# A nanobody against a Burkholderia DUF4087 protein

The starting design is a 114-residue nanobody that meets its target, a DUF4087 domain-containing protein from an unclassified Burkholderia, mostly across exposed loops. All structures and binding verdicts here come from computation, not experiment.

Target: MKIARTRCAMWVLGAALALTTAAEAAAAPVKRCGWLENPTPANWWLVDKDGSWTLSTMGNEPVPGLDEMPDMSTQGWVVTNAEEHGYGCACLDLEIDPHSREVTRIVAAKPLPLKRCKADKTLPAP

Starting nanobody: DVQLQESGGGLVQAGGSLRLSCAASGSVLSMGFVGWWRQAPGKEREFVARITIGGYTLLADSVKGRFTISIDSAENTLALQMNRLKPEDTAVYYCFAFRPRKYWGQGTQVTVSS

Structure prediction before any mutation:
Amino acid sequence: MKIARTRCAMWVLGAALALTTAAEAAAAPVKRCGWLENPTPANWWLVDKDGSWTLSTMGNEPVPGLDEMPDMSTQGWVVTNAEEHGYGCACLDLEIDPHSREVTRIVAAKPLPLKRCKADKTLPAP
Amino acid sequence: DVQLQESGGGLVQAGGSLRLSCAASGSVLSMGFVGWWRQAPGKEREFVARITIGGYTLLADSVKGRFTISIDSAENTLALQMNRLKPEDTAVYYCFAFRPRKYWGQGTQVTVSS
């Protein structure tokens, strides 16, 4: 396969400047699976083998992508509070800031049957 | 279950204003996230605005500065104030709520004539 080269040396200077301004790429999304918790309105966490991941709290802007999750109750949902608040089992693809360990985006979400999380011995009780 | 009912749609000239309301059968404050989507003829449904019960708003770029979303907890309603309307805003507007389940209203027609 023949790759066309840039035509002149002036591109070397432009390319070098672009590389020096390249931002650190966001970490690739990581799939995390565990208990998806919504115990009270506007408060959401994912709890997996590595701990609790904050997706939304009432006093803060939600993590981008939360509004775009599908209906997460379709594979089983345990009601623990009024008006359908509770928890289910899920996998989420999360972008996470490696320095702060804060979730910066929910890229994808998939509900799972409750038994998947119940059988996972690495998870705490929800 | 939760039922959502929109009102306030209609015909308005470009540059005019409309206020949409959405009544809920359950408490609006229990839903966490409530908002508006719209669908123009021949187009996919598109996001307009959402508000959390904590007061955090998100608006589509196409409506920023023109539309305002609010919760009236005393009336148990969600409102969308639409100012400086354009013909491009013509659509059926749907109320939605997100509680872990998603709920949709039947929609209300907004028509903006030039």

Residues are numbered sequentially along each chain, not by an antibody scheme. The nanobody's CDR1 and CDR2 cover the target's Pro41, Ala42 and the stretch from Met58 to Asp67. CDR3 lies against the target's Trp44 and Trp77 and reaches its acidic Glu83 and Glu84. Each candidate makes swaps in the incumbent, the best nanobody so far.

## P100R and K102L

In CDR3, Pro100 packs against the target's Trp44, Trp77 and Glu84, while Lys102 hydrogen-bonds to the backbone of its Asp67 and Met69. What do arginine and leucine do here?

Prediction: The pair is expected to reduce affinity sharply, and no reliable pose emerges. Arginine may crowd the tryptophans, and leucine's side chain cannot hydrogen-bond, but the effects cannot be separated.

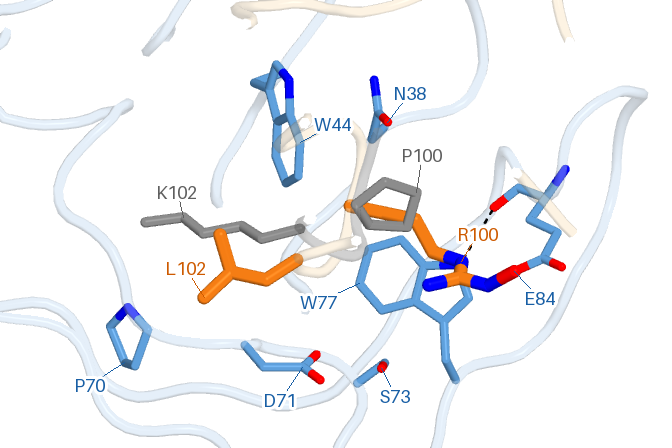
P100R and K102L near the target's Trp44, Trp77 and Glu84, with old side chains gray, new ones orange and target residues blue. In every panel, a dashed line is a polar contact in that particular model; the text counts only contacts that most of the models share.

## F33K and P100T

Phe33 in CDR1 rests on the target's Ala42, Pro62, Leu66 and Asp67, and Pro100 on its tryptophans. How does making both polar fare?

Prediction: This is predicted to be very harmful, leaving the binding mode uncertain. Both sites are largely nonpolar, so burying polar groups may be costly.

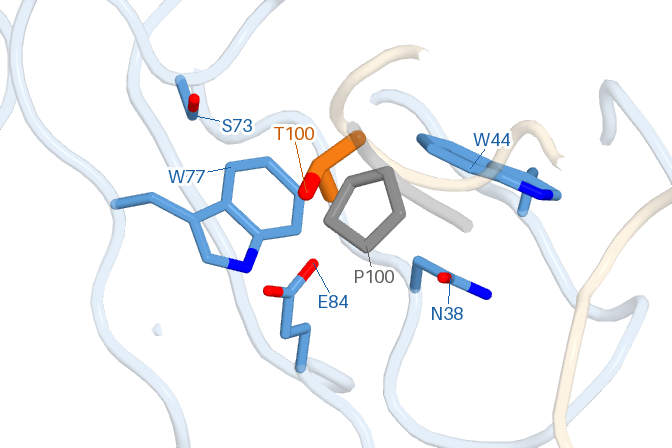
P100T beside the target's Trp44, Trp77 and Glu84.

## S30Q and F33N

Ser30 touches the target's Glu83, and Phe33 covers the patch around its Leu66. What follows from placing amides at both?

Prediction: Affinity is expected to fall steeply, with no trustworthy pose. Losing hydrophobic cover at position 33 is a plausible cause, though S30Q may contribute.

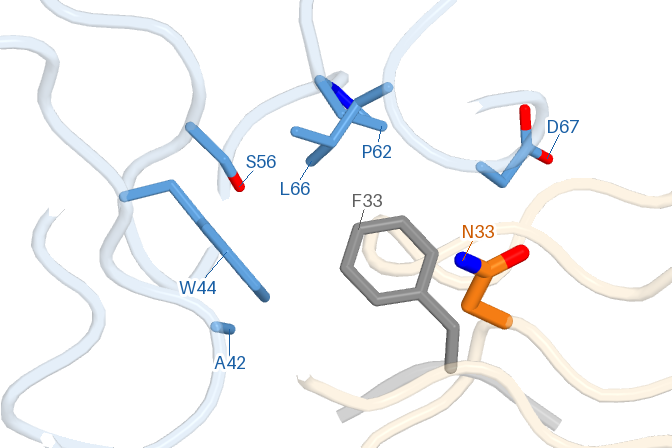
F33N near the target's Ala42, Pro62, Leu66 and Asp67.

## L29F

Leu29 in CDR1 only grazes the target's Pro41. How does a ring fare there?

Prediction: The swap is predicted to be very harmful, and the model cannot place the nanobody reliably. So slight a contact does not explain this; Leu29 may support the loop's shape.

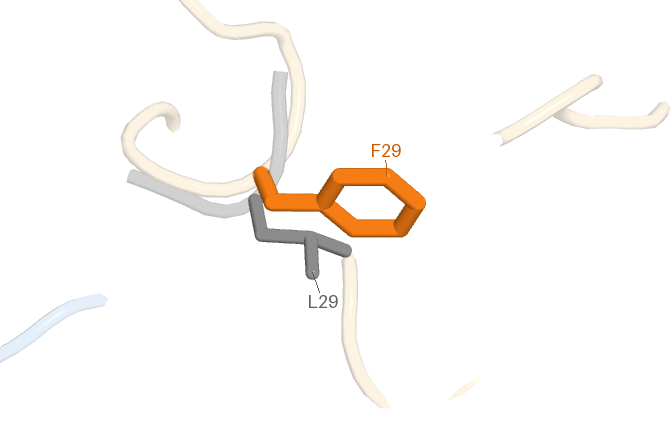
L29F, with no target residue near enough to draw.

## P100V

Pro100 sits against the target's Trp44, Trp77 and Glu84. What does valine change?

Prediction: It is expected to enhance affinity, and P100V enters the incumbent. Val100 gives up Trp44 but adds packing on the target's Met72 and Ser73, plus a backbone-to-backbone hydrogen bond with Met72. Unlike proline, valine has a backbone NH, and it stays compact and nonpolar, which may explain the gain.

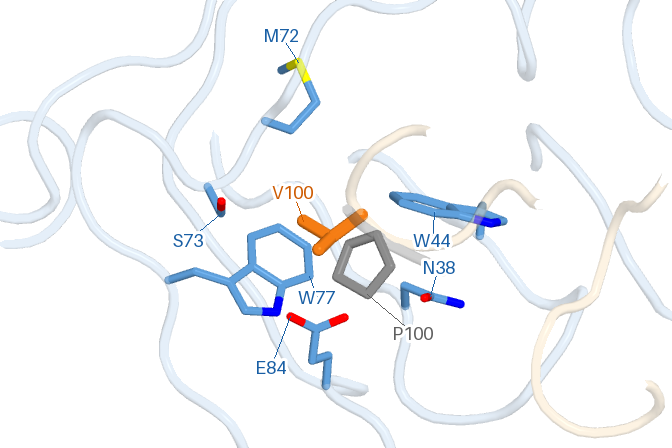
P100V among the target's Trp44, Met72, Ser73 and Trp77.

## G32L and F33M

Gly32 hardly reaches the target's Pro41 and Ala42, while Phe33 packs on its Ala42, Pro62 and Leu66. What happens with leucine and methionine?

Prediction: The pair is predicted to be helpful, and both swaps are kept. Leu32 takes over the ring's contacts, and Met33 lies on the target's Pro62 and Asp67. Sharing the patch between flexible nonpolar chains probably fills it better, even though Val100 loses its bond to Met72.

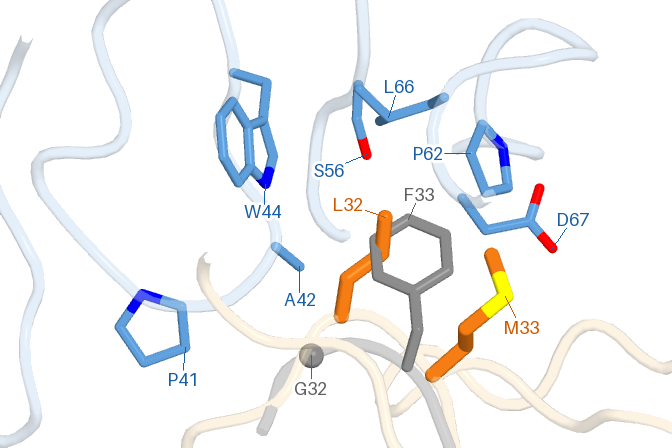
G32L and F33M against the target's Ala42, Pro62, Leu66 and Asp67.

## S30N and Y103G

Ser30 now hydrogen-bonds with the target's Glu83 and His85, and Tyr103 in CDR3 with its Glu84. How do asparagine and glycine compare?

Prediction: A large drop in affinity is expected. Asn30 keeps the Glu83 bond but not the His85 one, and Gly103 makes no lasting contact. Weaker anchoring to this acidic loop is a likely reason.

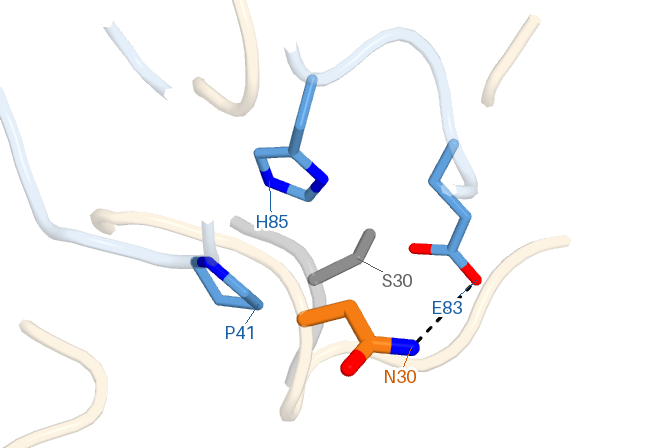
S30N near the target's Pro41, Glu83 and His85.

## M31F and Y56F

Met31 brushes the target's Pro41 and Ala42. Tyr56 in CDR2 lies along its Gly59, Asn60 and Glu61, hydrogen-bonding to the Gly59 backbone. What does phenylalanine at both do?

Prediction: Together they are expected to enhance affinity, and both join the incumbent. Phe56 keeps the packing without the hydrogen bond, Phe31 stays peripheral, and Val100 regains its bond to the target's Met72. The local contacts do not explain the gain, so the effect may be indirect.

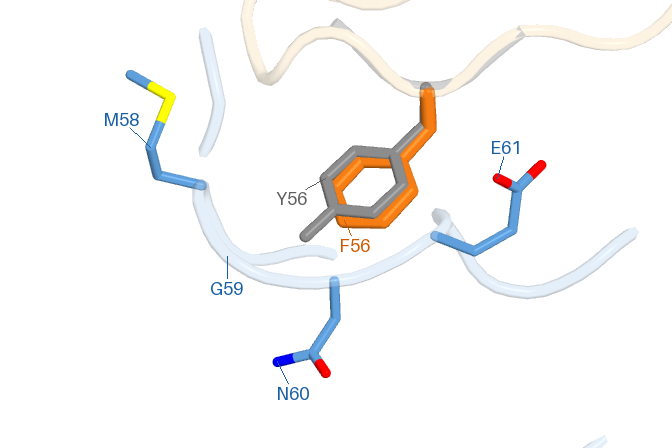
Y56F along the target's Gly59, Asn60 and Glu61.

## F98L and R99Q

Phe98 packs on the target's Trp44, Leu66 and Asp67. Arg99 forms a salt bridge with its Glu84, bonds to the Glu83 backbone and touches His85. What do leucine and glutamine bring?

Prediction: The candidate is predicted to be harmful. Leu98 retains only Asp67, and Gln99 hydrogen-bonds to Glu83 and His85 but cannot form the salt bridge. The lost charge may matter, though neither swap is isolated.

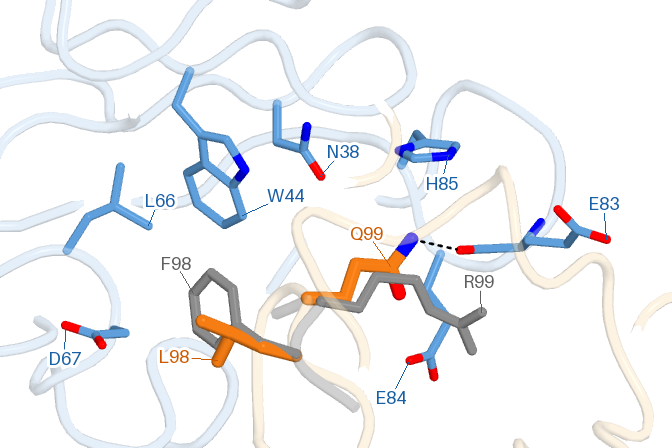
F98L and R99Q near the target's Trp44, Leu66, Glu83 and Glu84.

## R101Y

Arg101 forms salt bridges with the target's Asp71 and Glu84 and hydrogen-bonds to its Ser73. How does tyrosine fare?

Prediction: It is expected to reduce affinity greatly. Tyr101 merely packs on Ser73 and Glu84, and CDR1 loses contacts too. A neutral ring apparently cannot replace a positive charge between acidic side chains.

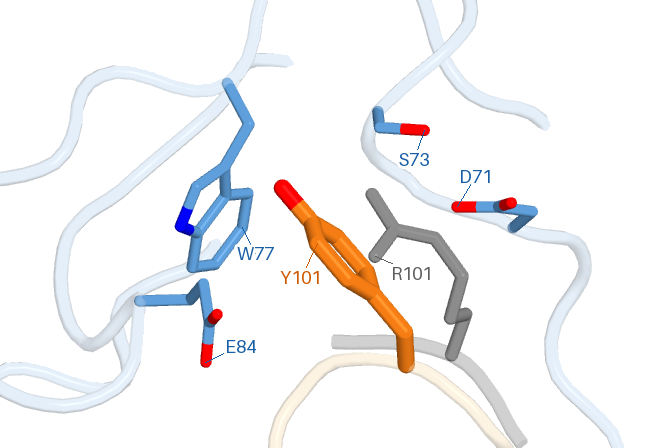
R101Y beside the target's Asp71, Ser73 and Glu84.

## F56Y and K102S

Phe56 lies along the target's Gly59 to Glu61, and Lys102 bonds to its Asp67 backbone. What comes of restoring tyrosine and shortening lysine to serine?

Prediction: This is predicted to be harmful. Tyr56 recovers the Gly59 bond and Ser102 keeps the Asp67 bond, so contacts do not account for the decline. Removing positive charge near an acidic surface is one possibility.

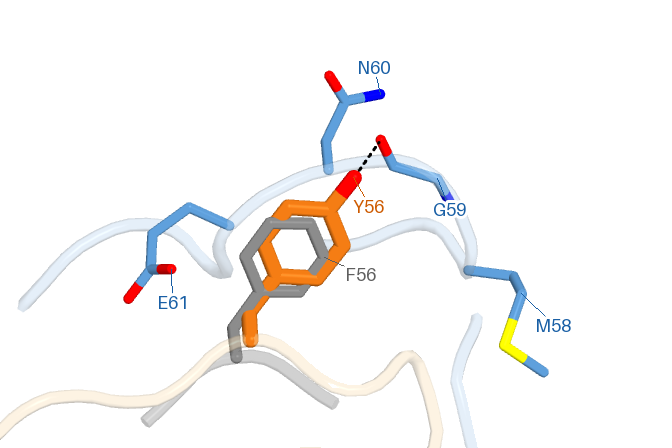
F56Y along the target's Gly59, Asn60 and Glu61.

## F31I and F98P

Phe31 skims the target's Pro41, while Phe98 covers its Trp44, Leu66 and Asp67. What do isoleucine and proline do?

Prediction: Affinity is expected to drop sharply, and no dependable pose is found. Proline may distort the base of CDR3, although F31I could share responsibility.

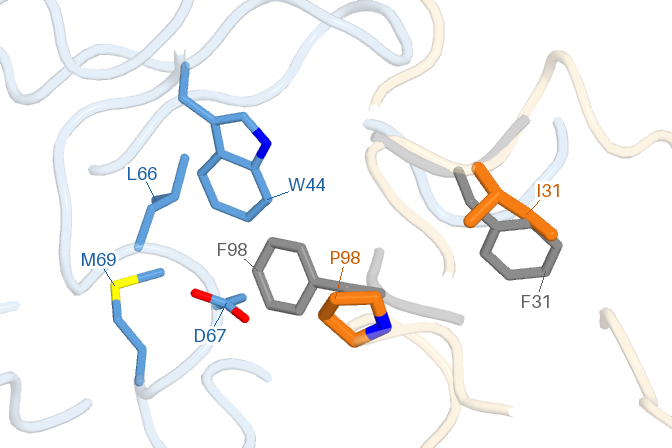
F31I and F98P overlaid on the incumbent's pose, near the target's Trp44, Leu66 and Asp67.

## I53V and F98K

Ile53 in CDR2 packs on the target's Pro41, Ala42 and Met58, and Phe98 on its Trp44, Leu66 and Asp67. How do valine and lysine fare?

Prediction: The pair is predicted to be harmless but no better, so the incumbent stays. Val53 keeps the same partners. Lys98 touches Asp67 and bonds to the target's Met69 backbone, while Leu32 picks up Trp44 and the nanobody's Arg50 forms a salt bridge with Asp67. These gains may offset the missing ring.

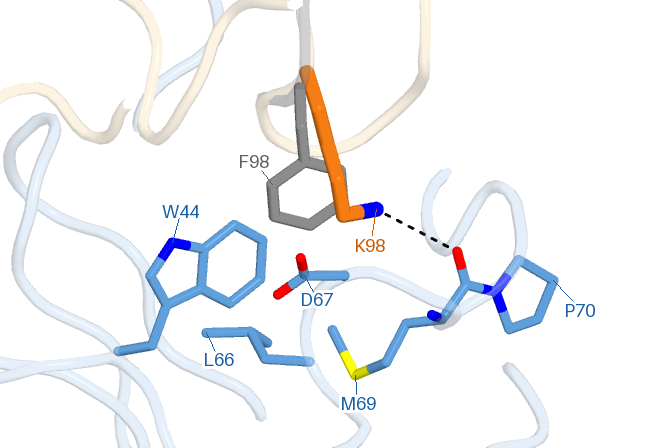
F98K near the target's Trp44, Asp67 and Met69.

## R99I

Arg99 engages the target's Glu83, Glu84 and His85. What does isoleucine do there?

Prediction: It is predicted to be very harmful. Ile99 makes only glancing contacts, and Val100 loses its hold on the target's Met72 and Ser73. This lone swap suggests that arginine's charge and reach help seat CDR3.

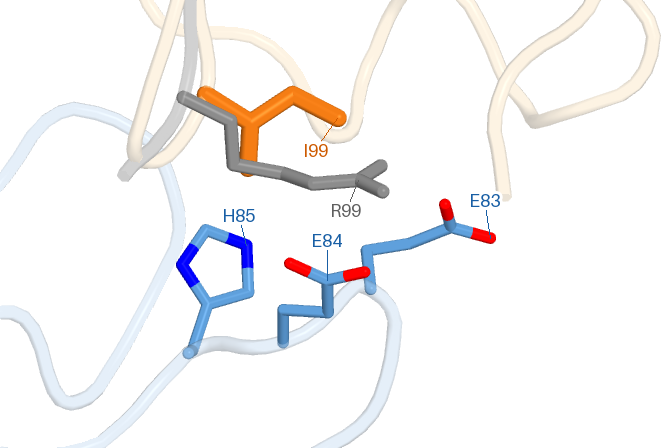
R99I facing the target's Glu83, Glu84 and His85.

## L29I and L32Y

Leu29 grazes the target's Pro41, and Leu32 packs on its Ala42, Pro62 and Leu66. What do isoleucine and tyrosine change?

Prediction: They are expected to reduce affinity. Ile29 stays marginal, and Tyr32 adds the target's Pro41 and Ser56, but Val100 loses Met72. The larger ring may shift the nanobody, or isoleucine may disturb CDR1.

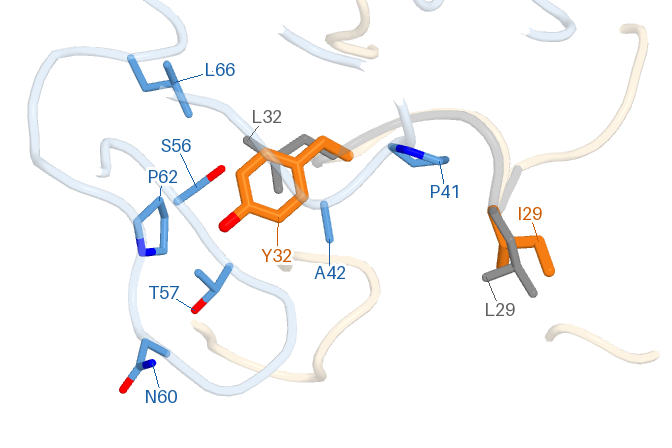
L29I and L32Y near the target's Pro41, Ala42, Ser56 and Pro62.

## G54S and R99Q

Gly54 in CDR2 scarcely touches the target's Met58, and Arg99 pairs with its Glu84. What follows from serine and glutamine?

Prediction: The combination is predicted to be very harmful. Ser54 bonds to the target's Gly59 backbone and Gln99 to the backbone of Glu83 and Glu84, but the salt bridge goes, as does Phe98's contact with Trp44. This fits a need for charge at 99, though G54S may add strain.

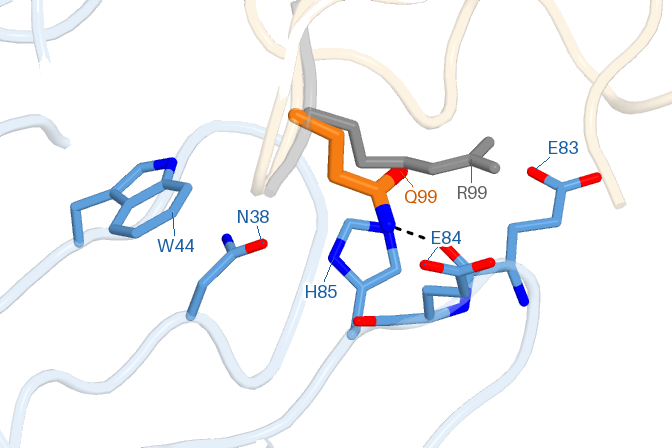
R99Q near the target's Glu83, Glu84 and His85.

## The resulting design

The best design carries M31F, G32L, F33M, Y56F and P100V. Its interface is modelled confidently, and its predicted affinity is far above the starting design's.

Final nanobody: DVQLQESGGGLVQAGGSLRLSCAASGSVLSFLMVGWWRQAPGKEREFVARITIGGFTLLADSVKGRFTISIDSAENTLALQMNRLKPEDTAVYYCFAFRVRKYWGQGTQVTVSS

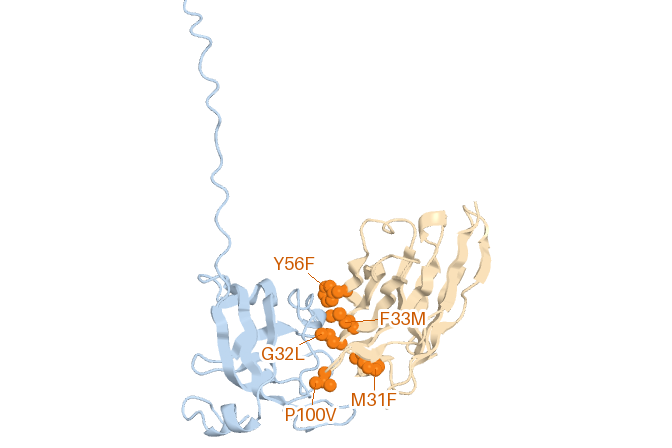
The final complex, with the target pale blue, the nanobody pale orange and changed side chains as orange spheres.

## What this target wants

The predictions favor positive charge at the acidic loops: Arg99 and Arg101 against the target's Glu84 and Asp71, each supported by a lone swap. Between them, compact, nonpolar Val100 meets the target's Trp77 and Met72 backbone. Ser30, Lys102 and Tyr103 add hydrogen bonds and seem worth keeping, on evidence from paired swaps only.

The predictions also favor nonpolar cover, with Leu32 and Met33 over the target's Ala42, Pro62 and Leu66, a branched chain at 53, and Phe56 along its Gly59 to Glu61. Phenylalanine suits position 98, though lysine is tolerated alongside I53V.

They argue against neutral residues at 99 or 101 and phenylalanine at 29 and, less certainly, against polar residues at 33 or 100, tyrosine at 32 and proline at 98.